Q: What surface does this nanobody cover on its target, a DUF2087 domain-containing protein from Microbacteriaceae?

Target: MTEESSISWRAVVAALANAEARRAYAHVVLGHDVADAPPKSVRQLERAGLIVADGDRFIADGSALRTLLRETAEESPQAGPERYLRRDGRVDRYPSKPDDRVELLGFIAAHVIAPDERLAEPELNERLLRFDEDTARLRRHLVDYGVLSRTPSGSEYALSPAGEFSPH

Starting nanobody: EVQLVESGGGLVQAGGSLRLSCVASGISIRRNIMAWYRQPPGNERDWVATILRSLVMDADSVKGRFTVSRDNAKNTLYLQMNSLEPEDTATYYCWDLNSRIWGQGTLVTVSS

Predicted structure:
């Protein structure tokens, strides 16, 4: 069974704007046979993800549409880390939800430390100043939430090992 | 396994444009924190830009000239570089924070 991983809202709208395809879709929704529908209209609905084959018939489940809605909401600035940043990119407030906080901290870390880089505390603080005047607070969050780790010597900071923090 | 493959580098005259691509495999980039870094010859890697969903932040040195975008369907991150200057000469790397993987890099040379 093929995964429906890429659904275009343009393709959905185009299919429903076509009167023949729209009628065929309605029949599938009602559980009717589409044998009388133009094959072109059935293919258009299927390519758009509006209908899926189920044995010798089609069904219209809403999962593809729910996925589109979910993806659009997740890409919204209102749902993203932007809501915790000022216009200049500094932290306005730290998120109360742990997943949101880790995501914001990861975004900041990606800016301030490269893969395989090790930074002494003064240099790390200098880079963090871009995001928070209270660099000690930001640095503590980065360590406490597992985004940065102290090196074995205790004198430097590096990104924590892969898999210990995931923004998602 | 996670792989990131950069491409699109080359020789360009000052004032010119290039578009770099970073094709990801083994991960979906849709929700990942991704970044562009560059390493000028003989120097350390410098941060260029980071993207998370629709949020983009870029270095002051490239602000207004470089644009980061991605195509989730192609699992590809882009860096559009305009108004290139000789100081932009570097190997450009794509980086995924979640996996800590970066690519092999693509060389950009800007001639004066």
């Amino acid at each position: 069974m093929t995964e429906e991983s890429s659904i275009s809202w343009r393709a959905v709208v185009a299919a429903l704007a076509n009167a023949e395809a729209r009628r065929a879709y309605a029949h599938v929704v009602l559980g009717h046979d589409v044998a009388d529908a133009p094959p072109k209209s059935v293919r258009q609905l299927e390519r758009a993800g509006l209908i899926v084959a189920d044995g010798d018939r089609f069904i219209a489940d809403g999962s593809a549409l729910r996925t589109l809605l979910r993806e659009t909401a997740e890409e919204s600035p209102q749902a993203g880390p932007e809501r915790y940043l000022r216009r200049d990119g500094r932290v306005d407030r730290y998120p109360s939800k742990p997943d949101d906080r880790v995501e914001l901290l990861g975004f900041i870390a990606a800016h301030v430390i490269a893969p395989d880089e090790r930074l002494a505390e003064p240099e790390l603080n200098e880079r963090l100043l871009r995001f928070d005047e209270d660099t000690a607070r930001l640095r503590r969050h980065l360590v406490d939430y597992g985004v940065l780790s102290r090196t074995p010597s205790g004198s430097e900071y590096a990104l924590s090992p892969a898999g210990e923090f995931s923004p998602h | 396994e996670v792989q990131l493959v950069e491409s699109g580098g080359g020789l360009v005259q000052a004032g010119g444009s290039l578009r770099l691509s970073c094709v990801a495999s083994g991960i979906s980039i849709r929700r990942n924190i991704m970044a562009w870094y560059r390493q000028p010859p003989g120097n350390e890697r410098d941060w260029v830009a980071t993207i998370l969903r629709s949020l983009v932040m870029d270095a002051d040195s490239v602000k207004g000239r470089f644009t980061v975008s991605r195509d989730n369907a192609k699992n590809t991150l882009y860096l559009q570089m305009n108004s290139l200057e000789p100081e932009d000469t570097a190997t450009y790397y794509c980086w995924d924070l979640n996996s800590r993987i970066w690519g092999q890099g693509t060389l950009v040379t800007v001639s004066s």

A: It covers a largely helical face. The target's Phe107 forms a hydrophobic centre, with acidic Glu71, Glu74, Glu82 and Glu103 to one side and a nonpolar patch around Pro115 and Leu159 to the other. Numbering runs sequentially along each chain, not by an antibody scheme. All structures and binding outcomes here are computed, not measured.

Q: Which should bind more strongly, the starting nanobody or its variant with Asn32→His, Leu52→Arg and Leu55→Phe?

A: The starting nanobody is predicted to, and remains the working design. In CDR2, Arg52 forms a salt bridge with target Glu103, but neighbouring Arg53 loses its own, so the bridge merely changes hands. Phe55 gives up leucine's contact with target Pro81 and its backbone hydrogen bond to Glu82. Position 32, in CDR1, makes no lasting contact either way.

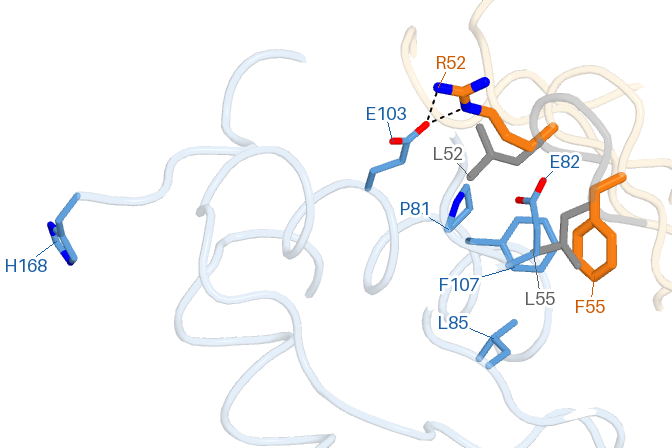
Leu52→Arg and Leu55→Phe near target Pro81, Glu82, Glu103 and Phe107, with old side chains gray, new ones orange and target residues blue. In every panel, a dashed line is a polar contact in that particular model; the text goes by what most predictions agree on, which may be fewer bonds.

Q: Do Asn32→Arg, Arg53→Tyr and Leu97→Ile compromise recognition?

A: Yes, predicted recognition suffers. The variant cannot be placed reliably, so its contacts are unknown. Tyrosine cannot reproduce Arg53's salt bridge to target Glu103, and isoleucine reshapes a CDR3 side chain lying against target Gly106, Leu159 and Phe165. Either might contribute.

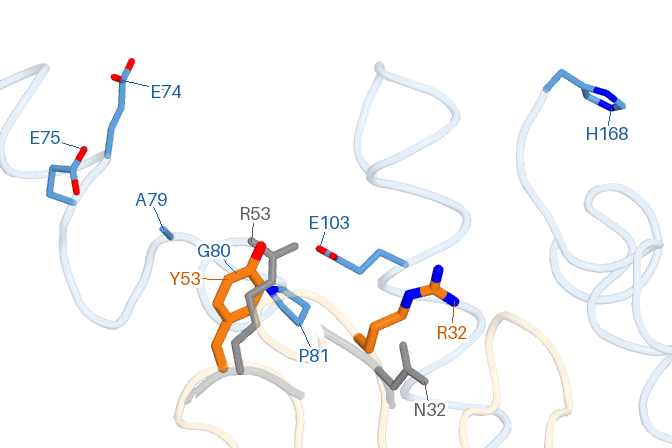
Arg53→Tyr and Asn32→Arg, with target Glu74, Glu75, Pro81 and Glu103.

Q: How does a variant with Arg31→Leu, Leu55→Met and Trp95→Tyr fare?

A: Far worse in the prediction, with no dependable pose. It removes a CDR1 salt bridge to target Glu74, alters the leucine nestled among target Pro81, Leu85 and Phe107, and shrinks the CDR3 ring covering target Pro115 and Leu159. These effects cannot be separated.

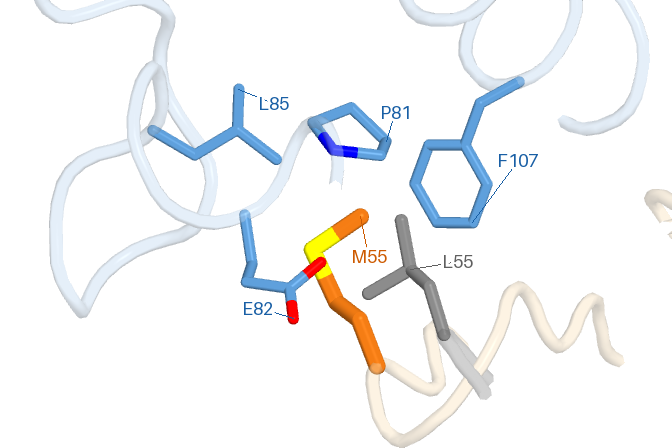
Leu55→Met beside target Pro81, Glu82, Leu85 and Phe107.

Q: What would Ile33→Leu, Leu52→Trp and Arg100→Lys do to engagement?

A: Probably weaken it greatly, and the pose is uncertain. Ile33, in CDR1, and Leu52 both rest against target Phe107, where different branching or a bulky ring may not fit. Lysine keeps the charge of CDR3's Arg100, but perhaps not its hydrogen bond to the target's Ser160 backbone.

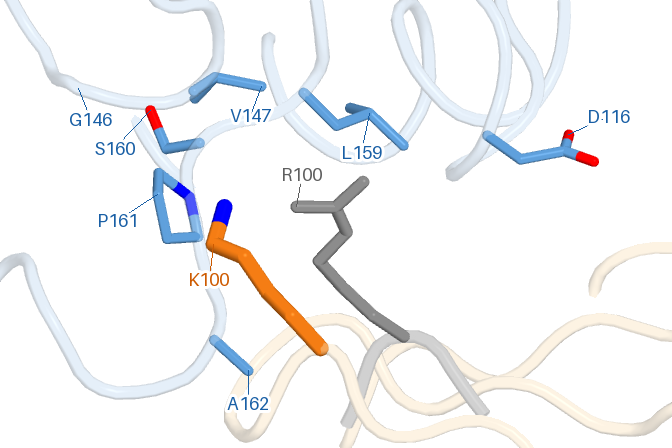
Arg100→Lys near target Leu159, Ser160, Pro161 and Ala162.

Q: How does the combination Ser28→His, Asp58→Tyr and Leu97→Tyr rank against the working design?

A: It is predicted to bind more strongly and becomes the working design. The contacts do not explain why. Positions 28, in CDR1, and 58, in CDR2, have no persistent partner before or after, while Tyr97 keeps target Gly106 but loses Leu159 and Phe165 in this model.

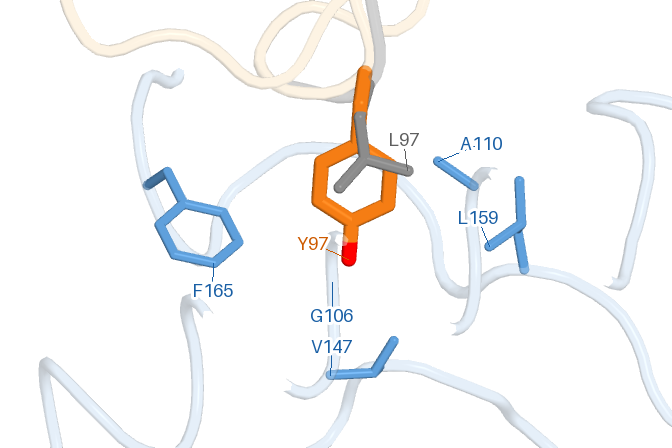
Leu97→Tyr among target Gly106, Ala110, Leu159 and Phe165.

Q: Is recognition impaired by Leu52→Met, Tyr97→Phe and Ser99→Gly?

A: Yes, by the prediction, though the contacts offer no clear reason. Met52 keeps leucine's partners, and CDR3 position 99 only grazes target Ala162 either way. Phe97 even adds target Ala109, Ala110, Leu159 and Phe165, so touching more residues need not make a better design.

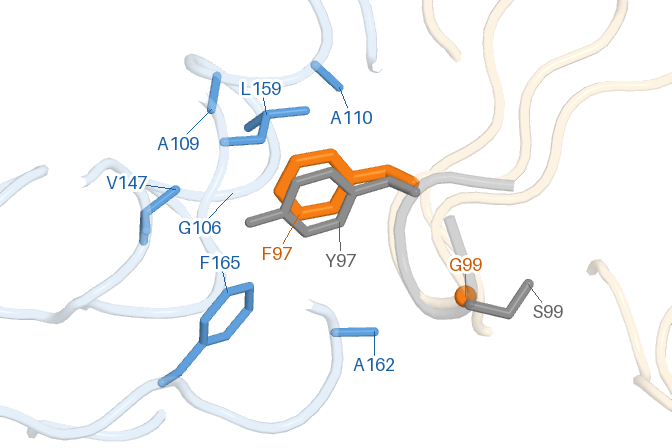
Tyr97→Phe and Ser99→Gly, with target Gly106, Ala110, Ala162 and Phe165.

Q: How do Arg30→Asn, Thr50→Pro and Arg100→Ile fare together?

A: Much worse in the model, which finds no trustworthy placement. CDR1's Arg30 has no stable partner at this step, but CDR2's Thr50 touches target Phe107, and proline may distort the backbone there. Isoleucine also lacks the polar side chain with which Arg100 can reach the target's Ser160 backbone.

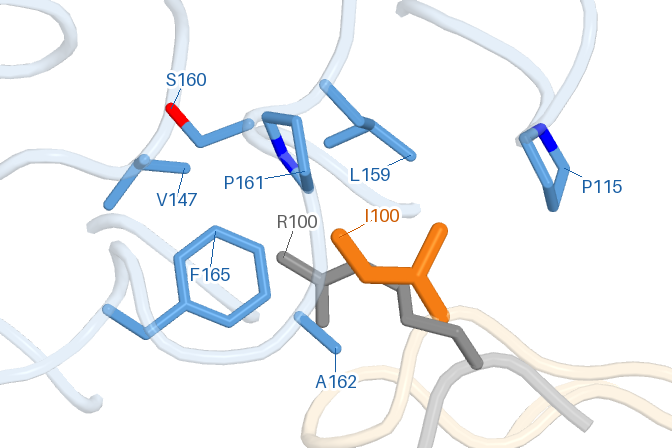
Arg100→Ile near target Pro115, Leu159, Ser160 and Ala162.

Q: What is the likely consequence of Ile33→Leu, Ser54→Gly and Ser99→Asp?

A: Much weaker predicted engagement, with the pose unresolved. Glycine removes the CDR2 hydroxyl that bonds to target Glu82, and aspartate adds negative charge near an acidic target. Ile33→Leu has now appeared in two large losses, which suggests its shape matters without proving it.

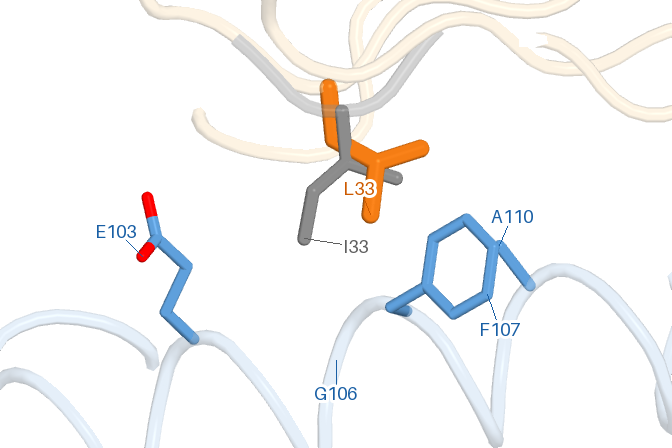
Ile33→Leu beside target Gly106, Phe107 and Ala110.

Q: Which is stronger, the working design or a variant with Gly26→Ser, Ser54→Arg and Arg100→Phe?

A: The variant appears stronger in the prediction, and all three mutations carry forward. Phe100 trades the hydrogen bond to target Ser160 for packing across Pro115, Leu159, Ser160 and Pro161, a mostly nonpolar surface that plausibly suits a ring. Arg54 exchanges serine's bond to target Glu82 for one to the Glu75 backbone, bringing positive charge to an acidic region. CDR1 position 26 makes no sustained contact before or after. No single mutation can take the credit.

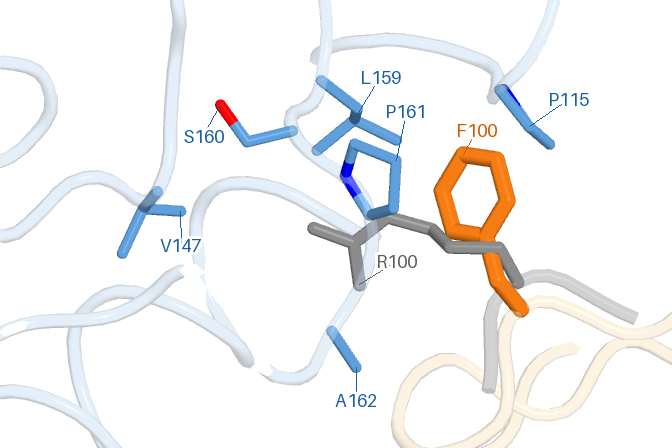
Arg100→Phe against target Pro115, Leu159, Ser160 and Pro161.

Q: Do Ile33→Phe, Leu55→Lys and Tyr97→Ser harm recognition?

A: Yes, severely in the model, and no credible pose emerges. Phenylalanine may crowd target Gly106 and Phe107, lysine puts a charge in a largely hydrophobic site, and serine removes the ring now lying against target Gly106 and Phe165.

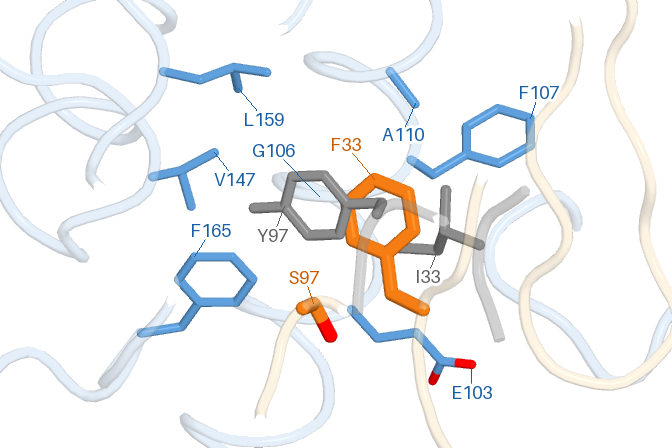
Ile33→Phe and Tyr97→Ser near target Gly106, Phe107 and Phe165.

Q: How does the design fare with Arg30→Asn, Arg31→Lys and Tyr97→Phe?

A: It is predicted to fare worse. Arg30 by now forms salt bridges with target Glu71 and Glu74, and losing both is a plausible cause. Lys31 keeps the bridge to Glu74. Phe97 adds target Ala109 and Ala110, while the binder's Phe100 slips off target Pro115.

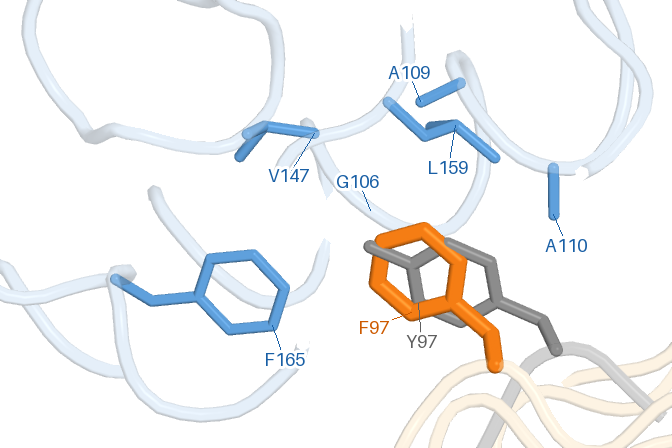
Tyr97→Phe with target Gly106, Ala109, Ala110 and Phe165.

Q: What should follow from Arg30→Val, Leu55→Gln and Ser99→Gly?

A: Probably far weaker engagement, and the placement is unreliable. Valine cannot pair with Arg30's glutamates, glutamine brings a polar amide against target Leu85 and Phe107, and glycine may loosen CDR3.

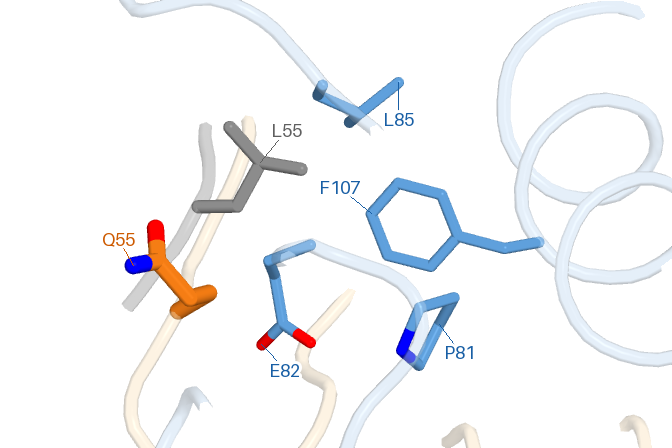
Leu55→Gln beside target Pro81, Glu82, Leu85 and Phe107.

Q: How does Tyr97→Val alone rank against the working design?

A: The working design is expected to bind more strongly. Valine touches target Ala110 and Phe165 but loses Gly106, and the binder's Phe100 shifts from target Pro161 to Ala162. The small, branched side chain presumably cannot fill the space that tyrosine does.

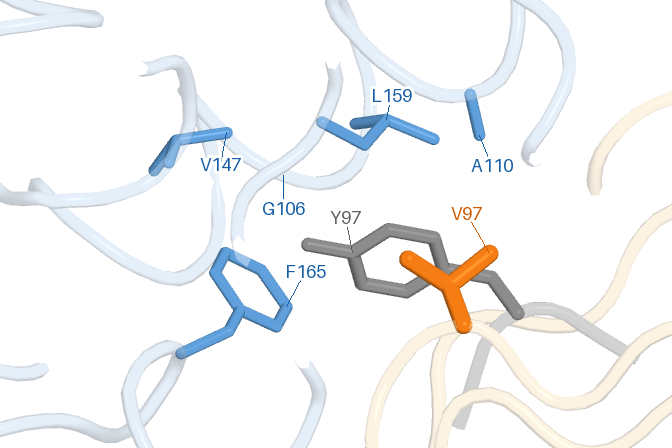
Tyr97→Val among target Gly106, Ala110 and Phe165.

Q: Would Leu55→Asn, Tyr58→Ile and Ser99→Tyr compromise recognition?

A: Yes, the predicted loss is large and the pose doubtful. Tyr58 and Ser99 only brush target Arg130 and Ala162, respectively. Suspicion therefore falls on small, polar asparagine replacing a well-packed leucine, though that change is not isolated.

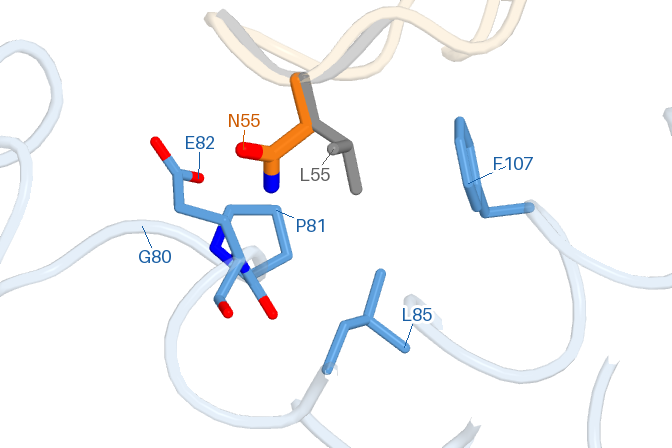
Leu55→Asn, with the variant overlaid on the earlier design's pose near target Pro81, Leu85 and Phe107.

Q: How does Arg31→Gly fare on its own?

A: Better in the prediction, so it is kept. Glycine gives up the salt bridge to target Glu74 and only skims Thr67 and Glu71. The pose shifts, and the binder's Arg30 also loses Glu74, but His28 now settles against target Gly49, Val52 and Ala64. Removing the side chain may let CDR1 seat itself differently, outweighing the lost bridges.

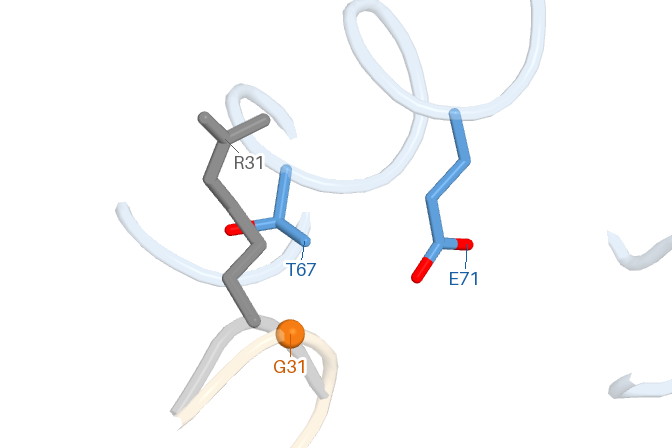
Arg31→Gly, with the old binder overlaid on the new pose near target Thr67 and Glu71.

Q: Which design is best overall?

A: This last one, predicted to bind far better than the start, with a confidently modelled interface. It carries Gly26→Ser, Ser28→His, Arg31→Gly, Ser54→Arg, Asp58→Tyr, Leu97→Tyr and Arg100→Phe.

Its sequence: EVQLVESGGGLVQAGGSLRLSCVASSIHIRGNIMAWYRQPPGNERDWVATILRRLVMYADSVKGRFTVSRDNAKNTLYLQMNSLEPEDTATYYCWDYNSFIWGQGTLVTVSS

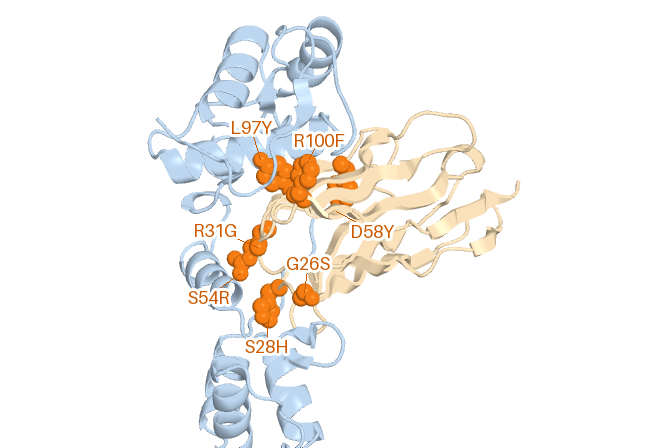
The whole final complex, with the target pale blue, the binder pale orange and side chains that differ from the start as orange spheres.

Q: What does this target want from a binder?

A: The predictions favor a snug, mostly nonpolar cluster of Ile33, Thr50, Leu52, Leu55 and Met57 around target Phe107. They favor aromatics nearby, with Trp95 and Phe100 over target Pro115 and Leu159, Tyr97 against Gly106 and Ala110, and framework Tyr37 hydrogen bonding to the target backbone.

At the acidic edge, the binder's Arg30 pairs with target Glu71, and Arg53 with Glu74 and Glu103. Position 31 does better as glycine than arginine, and in the resulting pose His28 meets target Val52 and Ser26 bonds to target Asp54.

The predictions argue against valine at 97 and, less certainly because the mutations come in groups, against replacing Ile33, Leu52 or Leu55, or removing the positive charge at 30 or 53.